User: How does this antibody Fv sit on its target, isopentenyldiphosphate isomerase from Actinomycetes?

Target sequence: MGELVERVDEQDHVVAVVDRGEAIRERWMHRVATIVCRDGDGRILVHRRPDDVSRFPGQFNWMLGGAVDVGESYEEAAVRELAEELGVHADPRFVLKFLCDGVISPYWLGLHEVVITVPVQPDPKEVAWFDWLTEPELEEIVRRSEFVPDAREAFDRYRALGAPSHPFG

Starting design: VH: EVQLVESGAEVKKPGSSVKVSCKASGGSFRRYAISWVRQAPGQGLEWMGRIFAALDLARYAQKFQGRVTITADESTSTAYMELSSLRSEDTAVYYCARNQPTRAGIALDYWGQGTTVTVSS VL: QSALTQPASVSGSLGQSVTISCTGTSSYNVDDYPISWYQQHPGKAPNLMIYDSTRLSGVSNRFSGSKSGNTASLTISGLQAEDEADYYCSSVTLPNRIVFGGGTKLTVL

This is the structural model for those sequences.
Amino acid sequence: MGELVERVDEQDHVVAVVDRGEAIRERWMHRVATIVCRDGDGRILVHRRPDDVSRFPGQFNWMLGGAVDVGESYEEAAVRELAEELGVHADPRFVLKFLCDGVISPYWLGLHEVVITVPVQPDPKEVAWFDWLTEPELEEIVRRSEFVPDAREAFDRYRALGAPSHPFG
Amino acid sequence: EVQLVESGAEVKKPGSSVKVSCKASGGSFRRYAISWVRQAPGQGLEWMGRIFAALDLARYAQKFQGRVTITADESTSTAYMELSSLRSEDTAVYYCARNQPTRAGIALDYWGQGTTVTVSS
Amino acid sequence: QSALTQPASVSGSLGQSVTISCTGTSSYNVDDYPISWYQQHPGKAPNLMIYDSTRLSGVSNRFSGSKSGNTASLTISGLQAEDEADYYCSSVTLPNRIVFGGGTKLTVL
């Protein structure tokens, strides 16, 4: 594995640049930026991962995202990932950050939000299927085994911030 | 190879409902959506809506919102389209078609043979 | 009103080339969307020919799709009698709905 990541501590301070494979084996924390994409009506983009990817094949997620590159902020990573995965050039707004005890290794998850009013051009290496779901529709399905496990935790934390549109409808 | 087999022709009175079935074989029914497209005599194709059975997620064209209900039964790999409050202009051939499981399912790559629905007094 | 406009008919002679257009609107730029093309012979279901410039397996290389500005085009070279059919372009509208053009009847002279 040739990918480098920034290792961080329990306060999300960068402490080293390390090999990602080693970080996973040693359970060192790294950073992940995610983006909740909304349309003009407030629906959320939900997608399915390709069947031929190494992690969570064929599973659903309500967020796009990826690892933060060395020297990159969470916000810069969110901009880059949005462009790479959907062909959209926009500036997602930071919403929340938390330490996620991920299935593979722990990581800091920086969740961002953006409204998209132009057509998306999904990268087929990252997005096998997508649709725009209302929040009630997403609530009905987000706990199904077909969803990436970390997506459930992020959703719960995101909803805890959301004021009057809850409870789940 | 995917095959879609639709139910037989229907003759209906104005004001009634019709329910057309579409049985899929040759693939994983959970991995794709099924769309419904109709074609009135001498007219073009109209997308009516689709169902993604794995999530029980239906979508409808604005024109048909409120009159069409699209459902699926995973245990039989069958999609259904029900159109209510039928009028003479609903006379058409109704096709089911598979949304391609790649590129977000925008194209329809396998089609049923079509079900003729005739609405007459 | 469909977001995609096609001419009602086109014609061409055996062995020649024809182009069928599919034009968006001021609010629907074809260049931003994947465009699909379907062929439909009388009494038959439509057949997907091209998805976003990719020909499906078994489709002759005489069929090609392209986009320029707010127009997608299906070009059929070396016209043959069996090319006489109706042709539909298709794409999506936001948020993720399928739309068809009005269809073009191709007559082979």
């Amino acid at each position: 594995m040739g990918e480098l990541v920034e290792r961080v501590d329990e306060q999300d301070h960068v402490v080293a640049v390390v090999d990602r494979g080693e970080a996973i084996r040693e359970r060192w924390m790294h950073r992940v930026a995610t983006i909740v994409c909304r349309d003009g009506d407030g629906r959320i983009l939900v997608h399915r991962r390709p069947d031929d990817v190494s992690r969570f094949p064929g599973q659903f997620n309500w967020m796009l995202g990826g690892a933060v590159d060395v020297g990159e902020s969470y916000e810069e990573a969110a901009v880059r990932e949005l462009a790479e995965e959907l062909g959209v050039h926009a500036d997602p707004r930071f919403v929340l950050k938390f330490l996620c005890d991920g299935v593979i290794s722990p990581y800091w998850l920086g969740l961002h939000e953006v409204v998209i009013t132009v057509p998306v051009q999904p990268d087929p290496k990252e997005v096998a299927w997508f649709d725009w779901l209302t929040e009630p529709e997403l609530e009905e399905i987000v706990r199904r085994s077909e969803f990436v496990p970390d997506a459930r935790e992020a959703f719960d934390r995101y909803r805890a911030l959301g004021a009057p549109s809850h409870p789940f409808g | 190879e995917v095959q879609l087999v639709e139910s037989g022709a229907e003759v209906k009175k104005p004001g009634s409902s019709v329910k057309v079935s579409c049985k899929a074989s040759g693939g994983s029914f959970r991995r794709y959506a099924i769309s419904w497209v109709r074609q009135a005599p001498g007219q073009g194709l109209e997308w009516m809506g689709r169902i993604f059975a794995a999530l029980d997620l239906a979508r409808y064209a604005q024109k048909f919102q409120g009159r069409v209900t699209i459902t699926a039964d995973e245990s039989t790999s069958t999609a259904y389209m029900e159109l209510s409050s039928l009028r003479s202009e609903d006379t058409a051939v109704y096709y089911c078609a598979r949304n391609q499981p790649t590129r977000a399912g925008i194209a329809l790559d396998y089609w049923g043979q079509g079900t003729t629905v005739t609405v007459s007094s | 009103q469909s977001a995609l406009t096609q001419p009602a008919s086109v014609s061409g002679s055996l062995g020649q080339s024809v182009t069928i257009s599919c034009t968006g609107t001021s609010s629907y730029n074809v260049d931003d969307y994947p465009i699909s093309w379907y062929q439909q012979h009388p009494g038959k279901a439509p057949n997907l020919m091209i998805y976003d410039s990719t020909r499906l397996s078994g489709v002759s290389n005489r069929f090609s799709g392209s986009k320029s500005g707010n127009t997608a085009s299906l070009t059929i070279s070396g016209l043959q009698a069996e090319d006489e059919a109706d042709y539909y372009c298709s794409s999506v509208t936001l948020p993720n709905r399928i739309v068809f053009g009005g269809g073009t009847k191709l007559t082979v002279l």

Model: The structures and binding effects here are computational predictions, not measurements, so experiments might show something different. Numbering runs sequentially along each chain, and antibody residues are marked heavy or light.

In CDR-H2, heavy F52, L55 and L57 cover a hydrophobic patch formed by target F60, W129, L133 and I141. Around it lie salt bridges: heavy R30 to target E146, heavy R31 to target D51, heavy R50 to target D131, and heavy R59 to target D131 and E137. Heavy A104 in CDR-H3 pairs its backbone with that of target A128. The light chain rests against target V118, P119, F130 and W132.

Each step makes a substitution in the template, meaning the best design so far.

User: What does heavy D56W do?

Model: Heavy D56W ranks worse, so the starting design remains the template. The aspartate in CDR-H2 only grazes target R144, and the tryptophan cannot be placed reliably. A bulky ring may suit this loop poorly, but the contacts do not establish a cause.

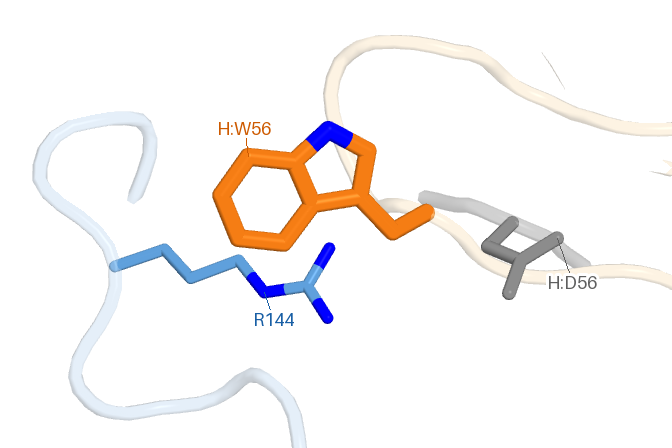
Heavy D56W beside target R144, with the old side chain in gray, the new one in orange and the target in blue. The close-ups each come from a single predicted structure, whose polar contacts are dashed; the text goes by what most predictions agree on, which may be fewer bonds.

User: What about heavy R59F?

Model: Heavy R59F is predicted to destabilize the complex and is dropped. The arginine lies against target D131, forms salt bridges with D131 and E137, and hydrogen-bonds to the backbone of target W132. The modelled position of the phenylalanine is uncertain, but its ring can supply neither the charge nor the hydrogen bond, which probably explains the loss.

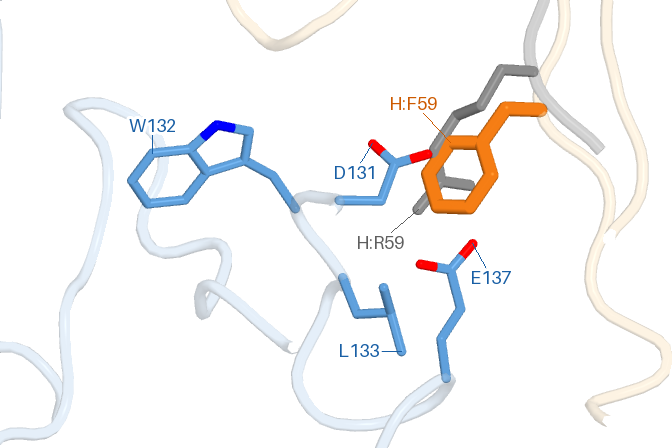
Heavy R59F with target D131, W132, L133 and E137.

User: How does heavy F52M fare?

Model: With heavy F52M, the design is predicted to bind far more tightly, and it becomes the template. Methionine touches the same target rings as phenylalanine, F60 and W129. The gains appear elsewhere: heavy A54 settles against target F60, heavy R30 presses against target E146, and the backbone of heavy P101 hydrogen-bonds to target R48. A flexible hydrophobic side chain may let the surrounding loops seat more closely than a rigid ring does.

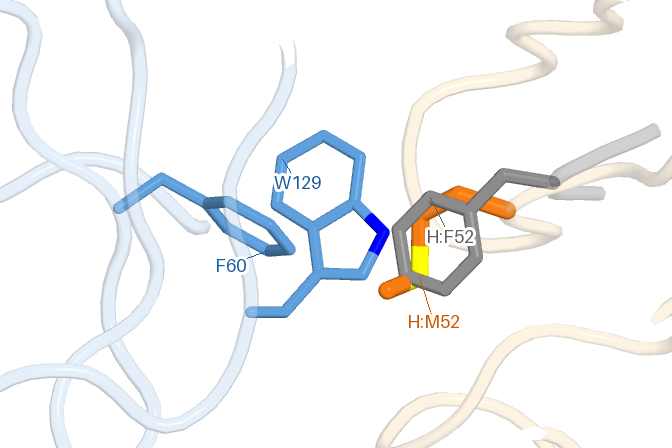
Heavy F52M with target F60 and W129.

User: And heavy G105L, in CDR-H3?

Model: Heavy G105L is predicted to be severely damaging, and the glycine stays. In the template, it makes a backbone-to-backbone hydrogen bond with target A128. Leucine loses that bond and merely brushes target A128 and W129. Heavy A104 also comes off target F130, and heavy R31 loses its backbone hydrogen bond to target R48. The loop probably needs glycine's small size or conformational freedom to lie along this target strand.

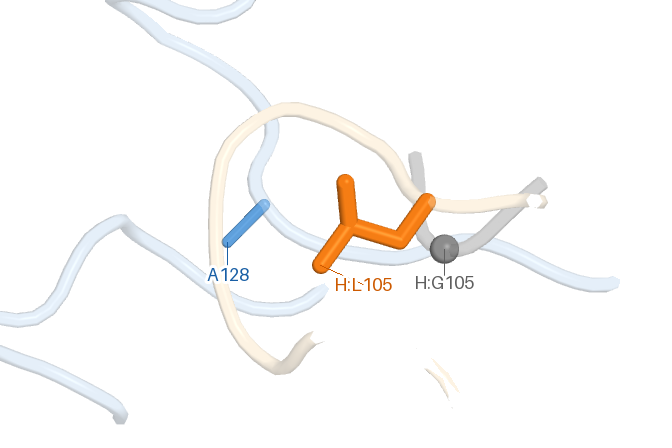
Heavy G105L with target A128.

User: What happens with heavy R59K?

Model: Heavy R59K ranks far worse and is set aside. Lysine keeps the interactions with target D131 and the W132 backbone, but lacks the salt bridge to target E137. Heavy L57 also loses contact with target W129, while heavy P101 and A104 lose backbone hydrogen bonds to target R48 and A128, respectively. Positive charge alone seems insufficient: arginine's longer, forked side chain may be needed to span both acids.

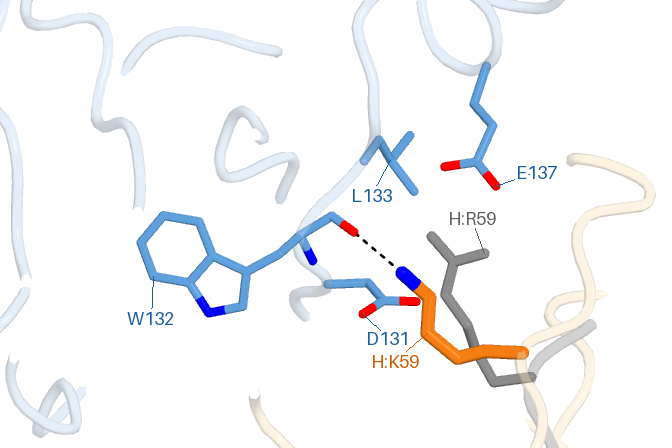
Heavy R59K with target D131, W132, L133 and E137.

User: How does heavy R50L compare with the template?

Model: Heavy R50L is predicted to be tolerated, ranking about the same, so the template is unchanged. Leucine gives up the salt bridge to target D131 and has no lasting contact of its own. Heavy R59 and light N96 lose their close fit against target D131 and F130, respectively, but light P95 now touches both, and light N96 hydrogen-bonds to target W129. Either the bridge contributes little or these shifts compensate.

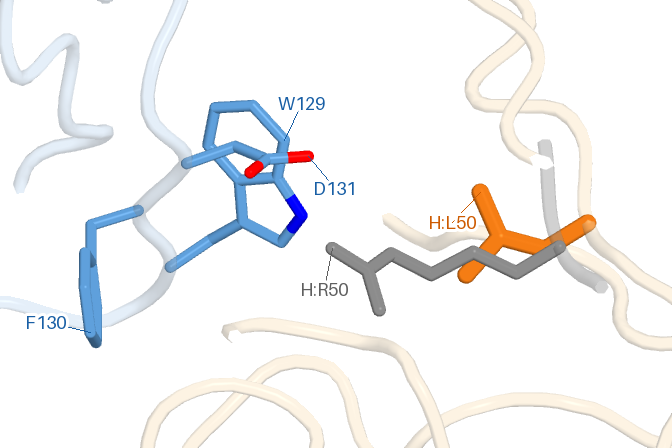
Heavy R50L with target W129, F130 and D131.

User: What is the effect of heavy L55Y?

Model: The heavy L55Y variant is predicted to bind far more weakly and is not kept. Leucine nestles among target F60, W129 and I141, whereas tyrosine has no dependable modelled position. A larger ring with a polar tip plausibly fits this hydrophobic site poorly.

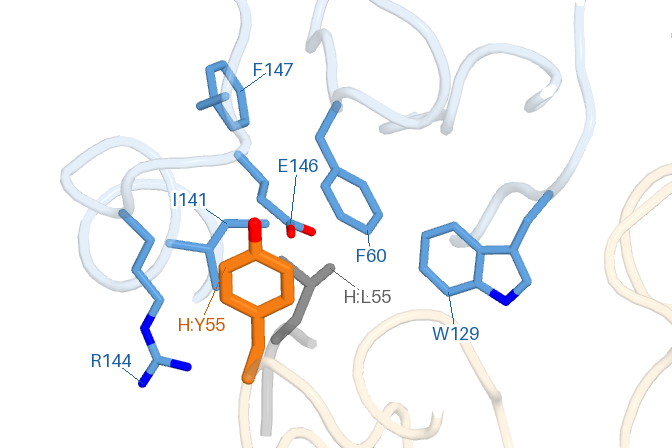
Heavy L55Y with target F60, W129, I141, R144, E146 and F147.

User: And heavy R31N, in CDR-H1?

Model: Heavy R31N is inferior by the score, so arginine stays. Although close to the like charge of target R48, the arginine hydrogen-bonds to that residue through its own backbone. It also forms a salt bridge with target D51 and a hydrogen bond to the backbone of target P57. Asparagine touches and hydrogen-bonds to target R48 alone, suggesting that a short, neutral side chain engages too little of this surface.

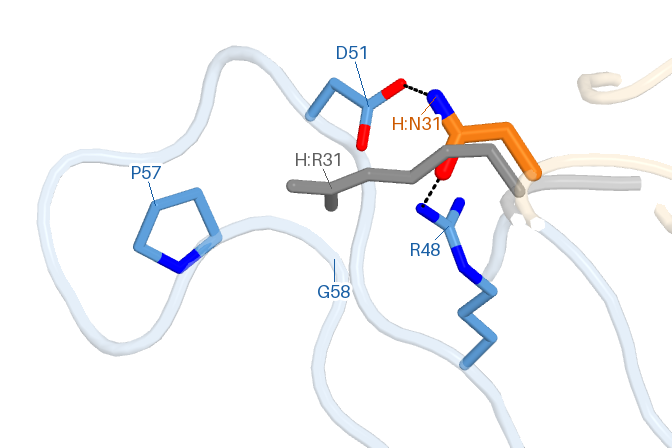
Heavy R31N with target R48, D51, P57 and G58.

User: What does light P95S do?

Model: Light P95S is predicted to be advantageous and joins heavy F52M in the template. The proline in CDR-L3 rests on target W132, while serine only skims target D131 and W132. Its neighbour, light L94, gains contact with target V118 and P119. Releasing proline's backbone constraint may help that leucine settle onto the target.

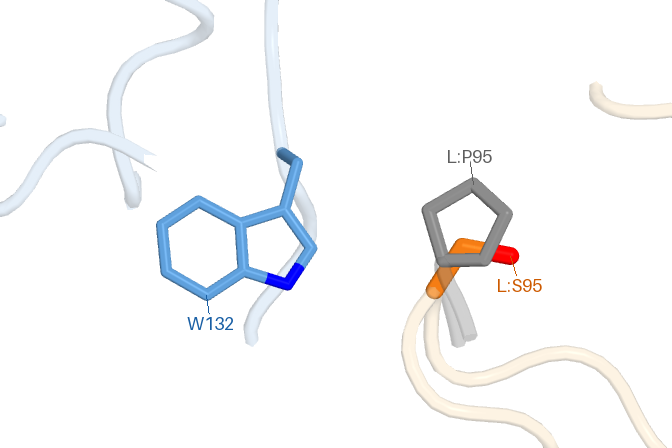
Light P95S with target W132.

User: How does the step to heavy Q100S turn out?

Model: Heavy Q100S is predicted to stabilize the complex and is carried forward. Glutamine has no persistent target contact, and serine only grazes target A128, so the effect looks indirect. Heavy I106 takes over from heavy A104 against target F130, heavy A104 meets target P122, and heavy R31 leans on target R48. Backbone hydrogen bonds from heavy P101 to target R48 and from heavy A104 to target A128 disappear. The smaller residue may permit a CDR-H3 arrangement whose packing outweighs those losses.

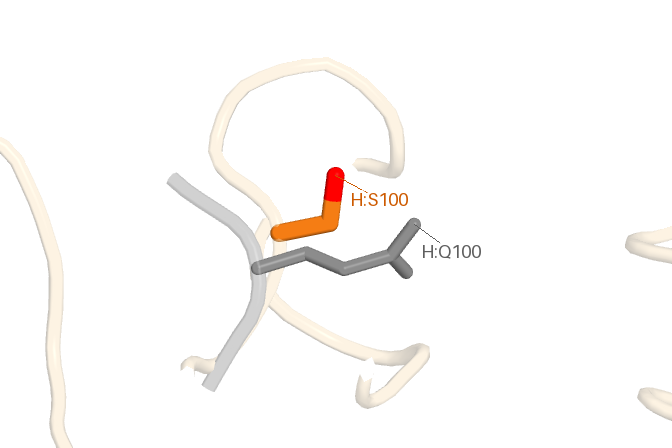
Heavy Q100S, with no target residue near enough to be drawn.

User: What about its neighbour, heavy P101M?

Model: Heavy P101M ranks worse, and the template keeps proline. Proline lightly touches target V127 and A128, and methionine makes similarly faint contact with target R48, D51 and A128. Meanwhile, heavy R31 trades its packing against target R48 and D51 for contacts with target P57 and G58. That shift, or the loss of proline's rigidity, may be responsible.

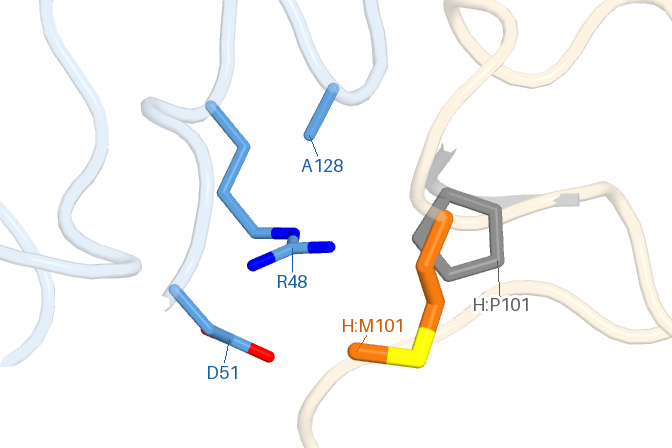
Heavy P101M with target R48, D51 and A128.

User: What happens with heavy R50Y?

Model: Heavy R50Y is about level by the score and is not adopted. Tyrosine replaces the salt bridge to target D131 with hydrogen bonds to target W129 and D131, and lies against W129. Heavy R59 fits less closely against target D131, and light L94 loses a backbone hydrogen bond to target W132. As with leucine, the salt bridge from this position appears replaceable.

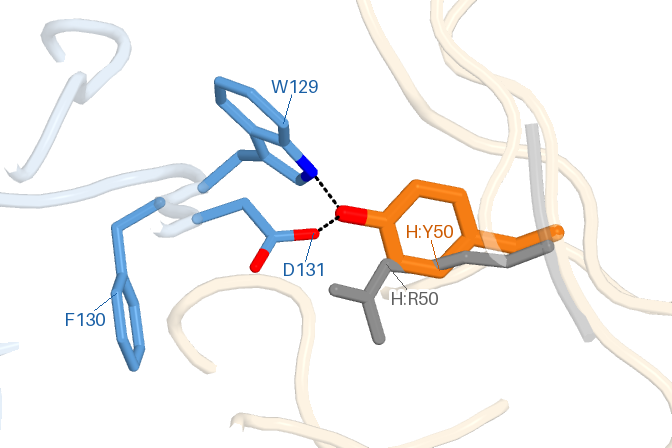
Heavy R50Y with target W129, F130 and D131.

User: And heavy R103M?

Model: Heavy R103M is predicted to be neutral, leaving the template as it is. Both side chains only brush target P124, so this CDR-H3 position probably contributes little to the interface.

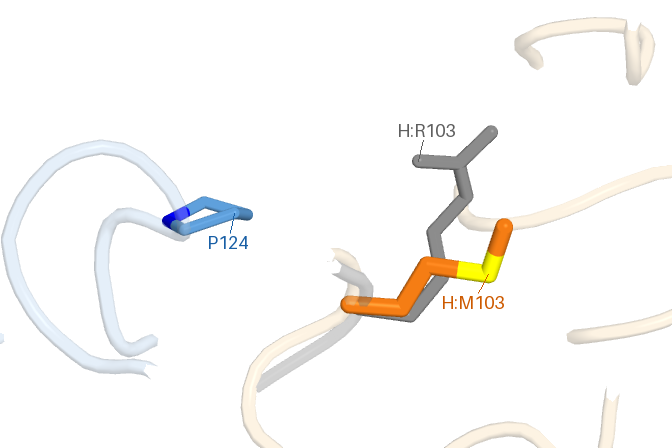
Heavy R103M with target P124.

User: How does heavy R31K fare?

Model: Heavy R31K ranks about the same, and arginine is retained. Lysine preserves the backbone hydrogen bond to target R48 and the packing against target R48 and D51, but not the D51 salt bridge. Taken with the asparagine result, this suggests that a long, positive side chain matters more than that particular bridge.

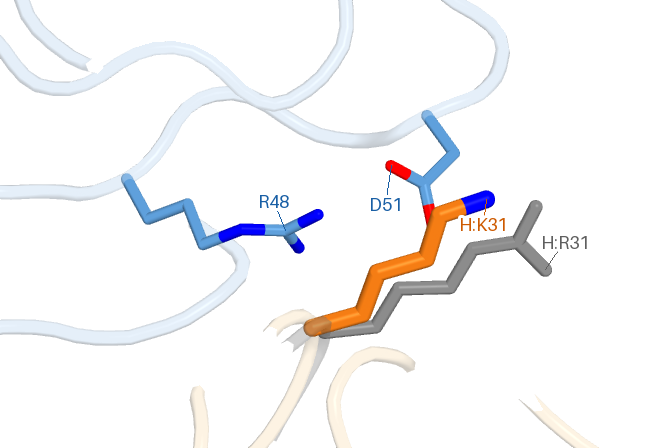
Heavy R31K with target R48 and D51.

User: Which design ranks best overall?

Model: The design carrying heavy F52M, heavy Q100S and light P95S. It ranks far better than the start, and its interface is predicted with confidence.

Its sequence: VH: EVQLVESGAEVKKPGSSVKVSCKASGGSFRRYAISWVRQAPGQGLEWMGRIMAALDLARYAQKFQGRVTITADESTSTAYMELSSLRSEDTAVYYCARNSPTRAGIALDYWGQGTTVTVSS VL: QSALTQPASVSGSLGQSVTISCTGTSSYNVDDYPISWYQQHPGKAPNLMIYDSTRLSGVSNRFSGSKSGNTASLTISGLQAEDEADYYCSSVTLSNRIVFGGGTKLTVL

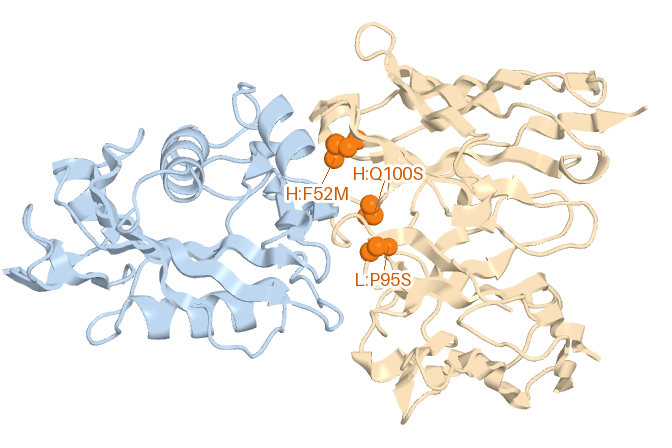
The whole final complex, with the target in pale blue, the binder in pale orange and side chains that differ from the start as orange spheres.

User: What does this target want from a binder?

Model: The predictions favor nonaromatic hydrophobic side chains over target F60, W129 and I141: methionine at heavy 52 and leucine at heavy 55, with the untested heavy L57 alongside. They favor arginine at heavy 59 to span target D131 and E137, and arginine or lysine at heavy 31 against target R48 and D51. Glycine at heavy 105 preserves backbone pairing with target A128, while serines at heavy 100 and light 95 appear to help nearby hydrophobic residues reach the target. Heavy 50 and 103 tolerate the replacements tried.

The predictions argue against tyrosine at heavy 55, tryptophan at heavy 56, methionine at heavy 101, leucine at heavy 105 and asparagine at heavy 31, and against replacing heavy R59, even with lysine.